A tryptophan sits on a strand of the bacterial ribosomal silencing factor RsfS, offering a broad aromatic surface to any binder. RsfS is our target, and our binder is a nanobody, numbered sequentially along its chain. Every structure here is a prediction, and every verdict on binding is computed from those models, not measured.

The target: MKDPLLVCESALEDMKAQDVKVISLKDRGTYTDNLIVATGTSSTHVQSIADRIVEYLTKSGHIVDSIEGTPNNQWVIVDAGDVVVHVFQEEQRKLYNIEKLYVHDFDFDDDEKDAQGNLNAS

The starting nanobody: QVQLVETGGGLVQPGGSLRLSCTASGFTLSLMPRTWYRQAPGKQRELVAVILPVPPATNYTDSVRGRFTISRDNTKNMVYLQMNSLKPEDTAVYYCNVGDTESWGQGTQVTVSS

Modelled complex:
């Protein structure tokens, strides 16, 4: 059975999804190994990307647990257990910025280091 | 677009507990991450806790790990922050957020007496 990450990447490539980012979650204590974030250029393109992902996963013998965000298609989530794919239109991707929330180290200091990182000023 | 209302703050003694609540409206995705931030006077807003529904996970800034617990109720579109063993350095206005958006509520003040 083909690796579900490779199956999803193939669908994303074939559908010309933009700005594809893969985030490994293996050290997070979840059953999901990889998170994928990608951009579609329109509602129709997002739908087509999501449909192709579901098609390729299903044909490869993988179970799709849930799909959320259709038919609006501003943000579609395909949950396949070992892999989860988020397909956004660009505006929604910038607005929600979810990639930042999955990183191990939270850094929201736009200017410099946070006060609790390496520096205690008096 | 997104509307956020935080409640449950107050004045508490060191070692005490509070439970914050957040109601979010203007979206319906059950898989969206939810977050708590805080901002102390004169400091930048900092992330405190996140709950990630898919894949399921929680994460916390180091200074609250083991003391704070984030949870949610998707049927009511609510997020909670249980704060135990409160310290004076936890004094701040606490804000909830959906994802990492620039949409903010008024926040709820937590003051741990010194």
């Amino acid at each position: 059975m083909k690796d579900p990450l490779l199956v999803c990447e193939s669908a994303l490539e074939d559908m010309k999804a933009q700005d594809v980012k893969v985030i490994s979650l293996k050290d997070r204590g979840t059953y999901t190994d990889n998170l994928i974030v990608a951009t579609g250029t329109s509602s129709t393109h997002v739908q087509s990307i999501a449909d192709r992902i579901v098609e390729y996963l299903t044909k490869s013998g993988h179970i799709v647990d849930s799909i959320e965000g259709t038919p609006n298609n501003q943000w579609v989530i395909v949950d396949a257990g070992d892999v989860v794919v988020h397909v956004f239109q660009e505006e929604q991707r910038k607005l929600y910025n979810i990639e930042k929330l999955y990183v191990h180290d939270f850094d929201f200091d736009d200017d410099e280091k946070d006060a609790q990182g390496n520096l205690n000023a008096s | 677009q997104v509307q956020l209302v935080e409640t449950g703050g107050g004045l508490v003694q060191p070692g005490g507990s509070l439970r914050l609540s957040c109601t979010a409206s203007g979206f319906t995705l059950s898989l969206m991450p939810r977050t708590w931030y805080r901002q102390a006077p004169g400091k930048q807003r900092e992330l405190v806790a996140v709950i990630l529904p898919v894949p399921p996970a929680t994460n916390y800034t180091d200074s609250v790990r083991g003391r704070f617990t984030i949870s949610r109720d998707n049927t009511k579109n609510m997020v909670y922050l249980q704060m135990n063993s409160l310290k004076p350095e936890d004094t701040a206005v606490y804000y909830c957020n959906v994802g990492d958006t620039e949409s903010w509520g008024q926040g709820t003040q937590v003051t741990v007496s010194s």

That tryptophan is the target's W75. At the outset, the binder's CDR1 lies against it and nearby E68 and I77, CDR2 reaches L101, Y102 and F106, and CDR3 touches L95. Each variant is compared with the working design, the best so far.

## Proline 56

We begin with P56F in CDR2, which is predicted to improve binding. The proline rests on the target's Y31, whereas the phenylalanine only grazes T30. The pose shifts, however, bringing binder F27 onto the target's W75 and Y96, and binder V98 onto Y96. The benefit probably comes from that repositioning. We keep F56.

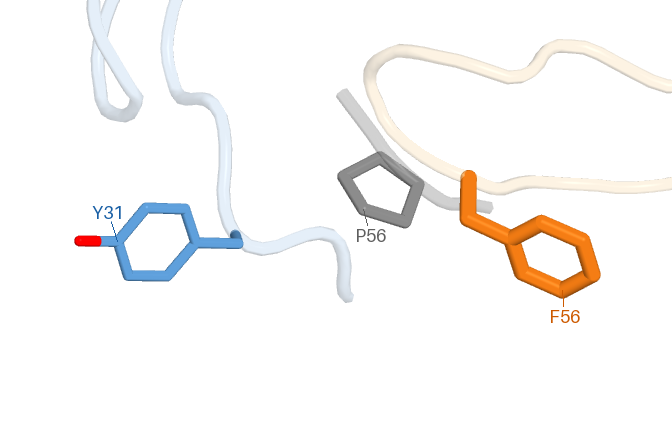
P56F near target Y31, with the old side chain in gray, the new one in orange and target residues in blue. Only one of the repeated predictions is pictured each time, with dashes for its possible hydrogen bonds; the text goes by what most predictions agree on, which may be fewer bonds.

## Positions 29, 30 and 100

With L29R, S30I and D100A together, predicted affinity falls sharply, and no reliable pose emerges. In CDR1, L29 normally nestles against the target's W75 and I77, and S30 hydrogen-bonds to E68. In CDR3, D100 forms a salt bridge with target K100. Arginine may suit that hydrophobic patch poorly, but we cannot separate the three swaps.

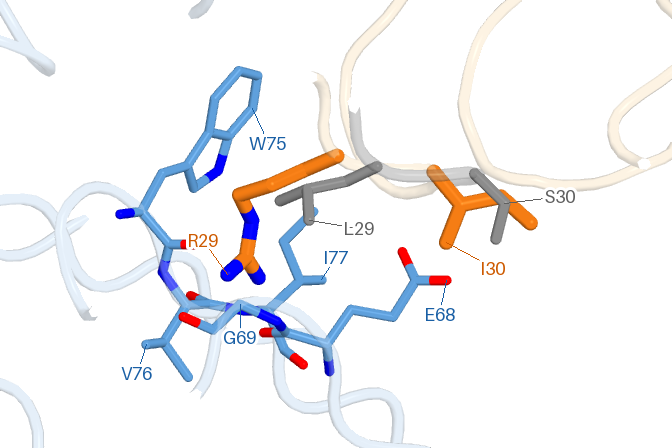
L29R and S30I, laid onto the earlier pose, near target E68, W75 and I77.

## Asparagine 59

N59S, in CDR2, makes the modelled interaction much stronger. Like the asparagine, serine touches the target's F106, but it adds a hydrogen bond to the backbone of D105. As the pose shifts, binder L47 meets H104 and binder F56 meets E112. A shorter polar side chain plausibly lets this target loop settle closer. S59 joins the working design.

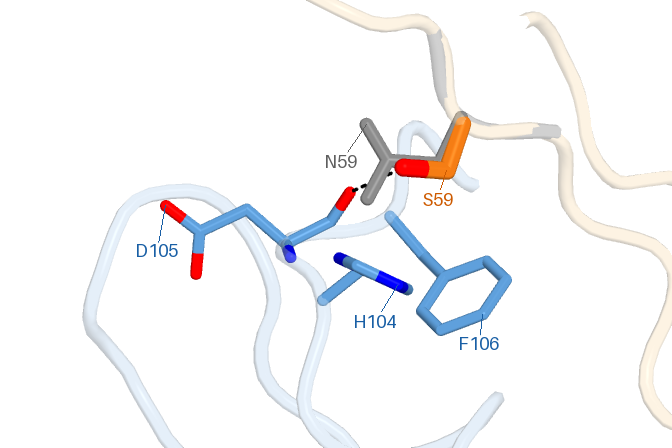
N59S beside target H104, D105 and F106, with the old binder laid onto the new pose.

## Positions 35, 56 and 98

The variant carrying T35A, F56G and V98F badly underperforms in silico and has no dependable pose. The original residues contact the target's L101, E112 and Y96, respectively. Two swaps remove packing surface while the third adds bulk in CDR3, and any of them could be responsible.

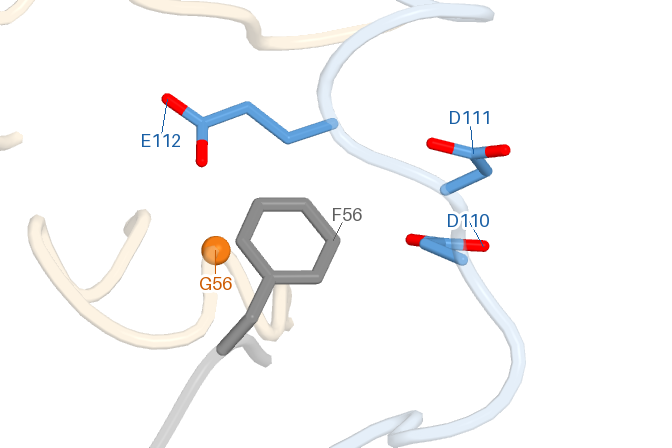
F56G, laid onto the earlier pose, near target D110, D111 and E112.

## Positions 32, 56 and 58

M32F, F56K and T58V are jointly predicted to impair binding. In CDR2, K56 retains the contact with target E112, and V58 the backbone hydrogen bond with D107. In CDR1, F32 spreads beyond the target's W75 to E68 and I77, while binder L29 loses G69 and I77. The ring may crowd its neighbour, though this variant cannot establish that.

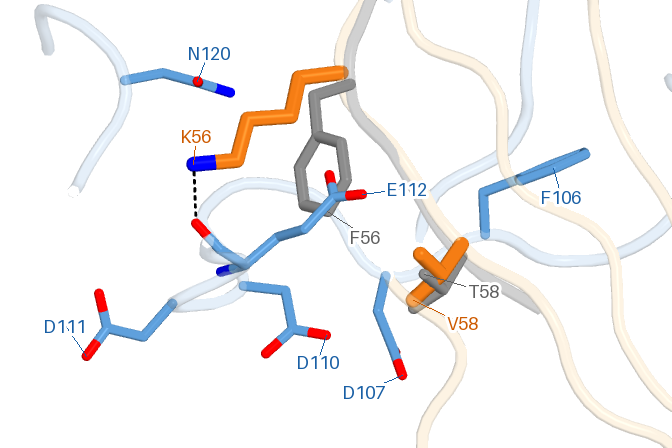
F56K and T58V near target F106, D107 and E112.

## Phenylalanine 56

F56Y alone leaves predicted affinity about where it is. Tyrosine keeps the contact with the target's E112, adds D109 and D111, and forms a backbone hydrogen bond with D109. The extra contacts bring no evident benefit, so F56 stays.

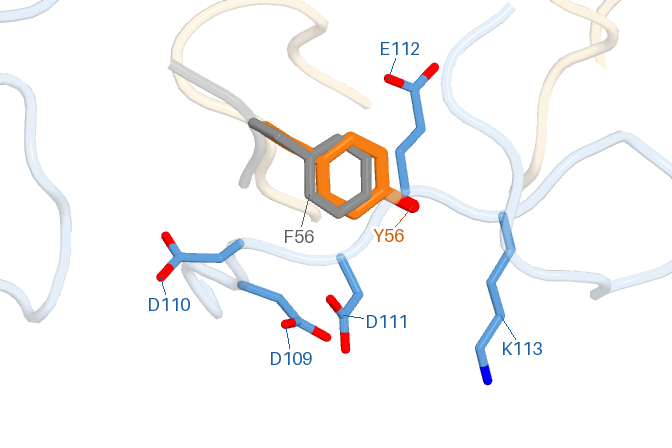
F56Y beside target D109, D111 and E112.

## Positions 57 and 100

Pairing A57L with D100L outperforms the working design in silico. In CDR2, residue 57 moves from the target's F106 and F108 to R28 and T30. In CDR3, leucine gives up the salt bridge to target K100 and the hydrogen bond to N97, but packs against both residues and L101, keeping its backbone bond with Y96. The pose shifts, and binder L47 and V50 meet F108.

Hydrophobic packing may compensate for the lost polar bonds, though neither swap is tested alone. Both go forward.

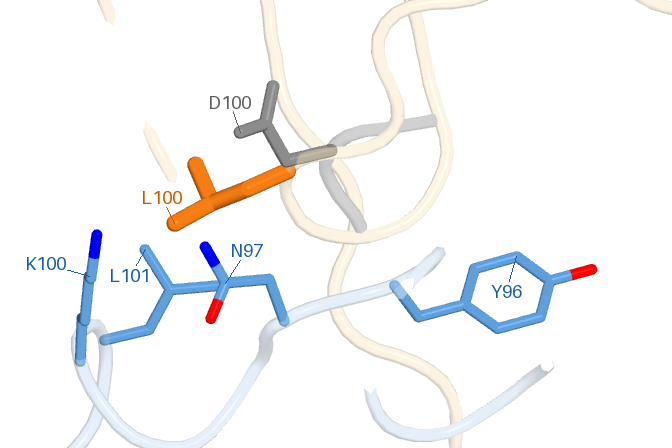
D100L among target Y96, N97, K100 and L101, with the old binder laid onto the new pose.

## Threonine 101

With T101S in CDR3, the modelled interaction is essentially unchanged. Losing a methyl group trades contact with the target's L95 for contact with Y96. Either small hydroxyl-bearing residue seems acceptable, and we retain threonine.

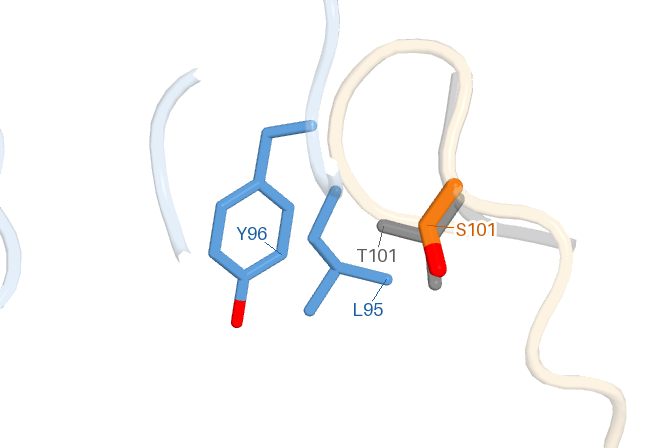
T101S beside target L95 and Y96.

## Proline 55

Predicted affinity falls with P55L. This CDR2 proline fits against the target's L25, T30 and T32, while leucine reaches only T30. The shifted pose creates some CDR1 contacts but separates binder P33 from W75 and binder L52 from L101. Proline's compact, rigid ring may matter more than hydrophobicity alone.

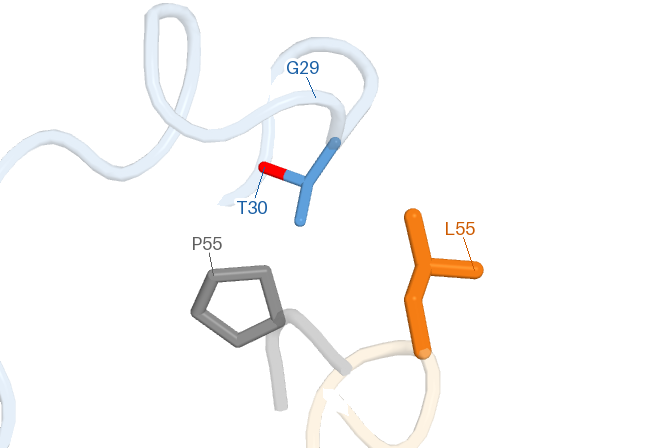
P55L near target G29 and T30, with the old binder laid onto the new pose.

## Glycine 99

G99D, in CDR3, is predicted to impair binding severely, leaving no credible pose. The glycine lies just within reach of the target's Y96, I98 and L101. Aspartate would push a charged side chain toward that hydrophobic cluster, probably with little room, and would restrict the loop's backbone.

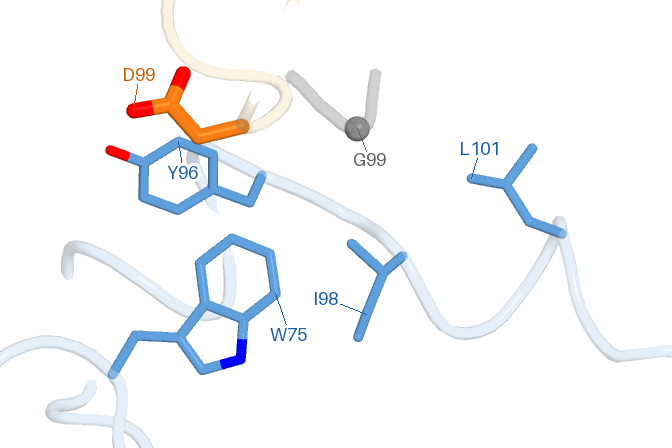
G99D, laid onto the earlier pose, near target W75, Y96, I98 and L101.

## Leucine 52

Under L52S the modelled interaction becomes far weaker, and the binder finds no convincing placement. This CDR2 leucine covers L101 and Y102 on a target helix. Serine is presumably too short and polar to replace that packing.

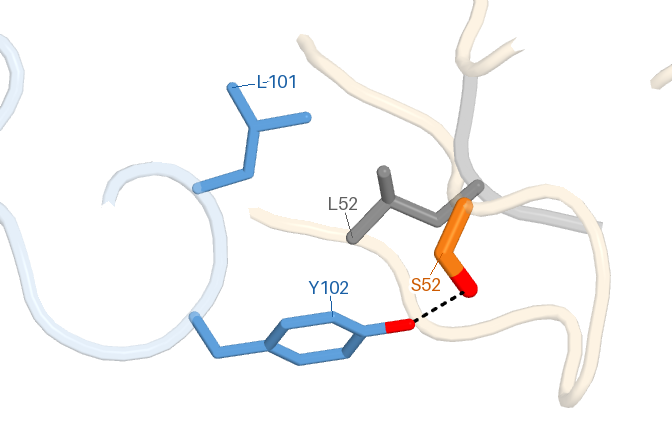
L52S with target L101 and Y102.

## Leucine 52 again

L52Y underperforms in silico by a wide margin. Tyrosine still touches the target's L101 and Y102, and adds a hydrogen bond to the L101 backbone. Yet the pose moves, and binder P33, V54 and P55 lose W75, D79 and L25, respectively. Taken with serine, this suggests that the spot needs a nonpolar side chain of about leucine's size.

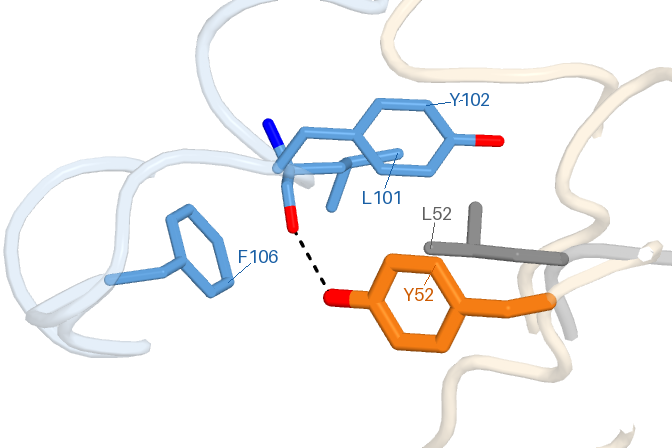
L52Y beside target L101, Y102 and F106.

## Positions 30, 32 and 102

Predicted affinity rises when S30A, M32A and E102D come together. In CDR1, A30 loses the side-chain hydrogen bond to target E68 but retains the backbone one, and A32 still touches W75. In CDR3, D102 brushes the target's K113 and G117, where glutamate has no stable contact, and binder T101 gains Y96. Smaller residues may ease the fit, but the contacts offer no clear explanation. We adopt all three.

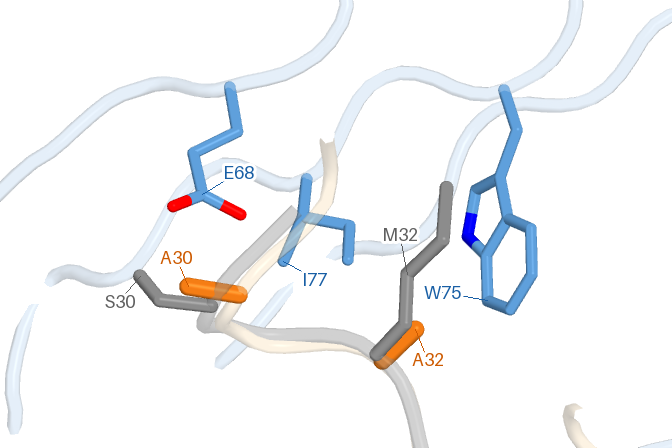
S30A and M32A near target E68, W75 and I77.

## Positions 31, 33 and 54

Combining L31Y, P33W and V54I weakens the modelled interaction greatly. In CDR1, Y31 stays on the target's E68 and I77, while W33 gains F106 and a hydrogen bond to the Y96 backbone but gives up proline's contacts with W75 and Y102. In CDR2, I54 extends from V84 to I77, D79 and H86.

The pose shifts, pulling binder F27 off W75, and binder L29 and A30 off E68. The combined bulk may pry CDR1 away.

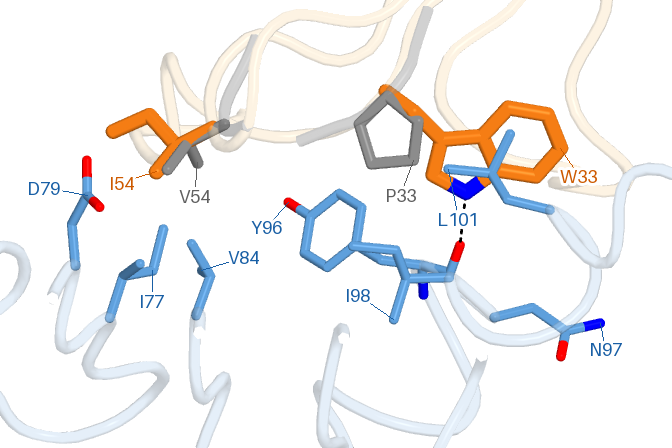
P33W and V54I near target I77, V84, Y96 and L101, with the old binder laid onto the new pose.

## Proline 55 again

P55K brings a steep drop in predicted affinity. Lysine abandons the target's L25, T30 and T32 for Y31. In the altered pose, binder P33 loses Y102 and binder L47 loses F108. As with leucine, a longer, flexible side chain seems unable to reproduce proline's fit.

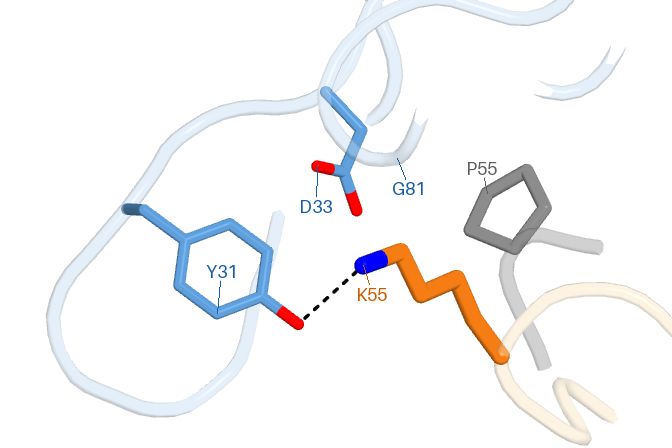
P55K near target Y31, D33 and G81, with the old binder laid onto the new pose.

## Positions 27, 50 and 102

The swaps F27W, V50E and D102Y heavily underperform in silico, yielding no trustworthy pose. In the working design, F27 in CDR1 lies on the target's W75 and Y96, V50 in CDR2 lies on L101 and F108, and D102 skims K113 and G117. Burying glutamate between hydrophobic residues is a plausible cost, but the two enlarged side chains could also contribute.

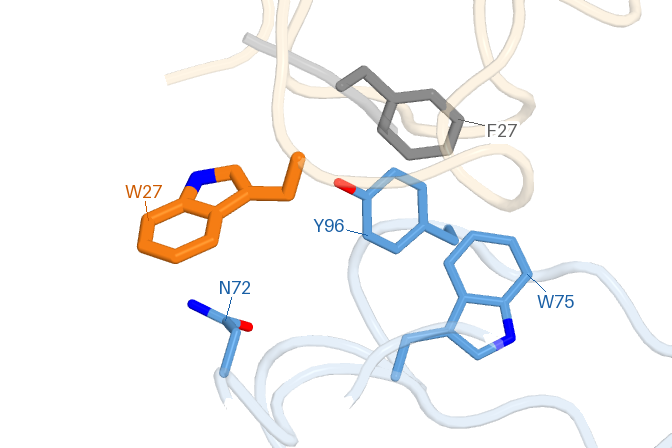
F27W, laid onto the earlier pose, near target N72, W75 and Y96.

## What this target wants

The best design carries S30A, M32A, P56F, A57L, N59S, D100L and E102D. It is predicted to bind far better than the starting nanobody, with a confidently modelled interface.

Its sequence: QVQLVETGGGLVQPGGSLRLSCTASGFTLALAPRTWYRQAPGKQRELVAVILPVPFLTSYTDSVRGRFTISRDNTKNMVYLQMNSLKPEDTAVYYCNVGLTDSWGQGTQVTVSS

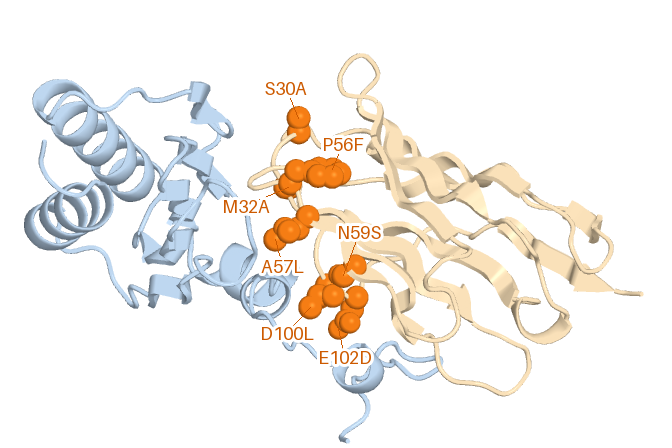
The final complex, with the target in pale blue, the binder in pale orange and changed side chains as orange spheres.

The predictions favor close hydrophobic packing around the target's W75, Y96, L101, Y102 and F108. Binder F27, L29, P33 and V98 surround W75, while L47, V50, L52 and L100 cover the stretch from L101 to F108. Backbone hydrogen bonds tie binder residues 30 and 31 to target E68, and residue 100 to Y96. The framework helps too, with Y37 and R45 hydrogen-bonding to the target's D111 and K113.

The clearest preferences, from single swaps, are leucine at binder position 52, proline at 55, serine at 59 and glycine over aspartate at 99. Either aromatic residue tried suits 56, and threonine or serine suits 101. Alanine at 30 and 32 and leucine at 57 and 100 are supported only in combination. The models argue against placing charge beside the hydrophobic cluster, shrinking L52, or adding bulk that wins local contacts while pulling CDR1 away from W75.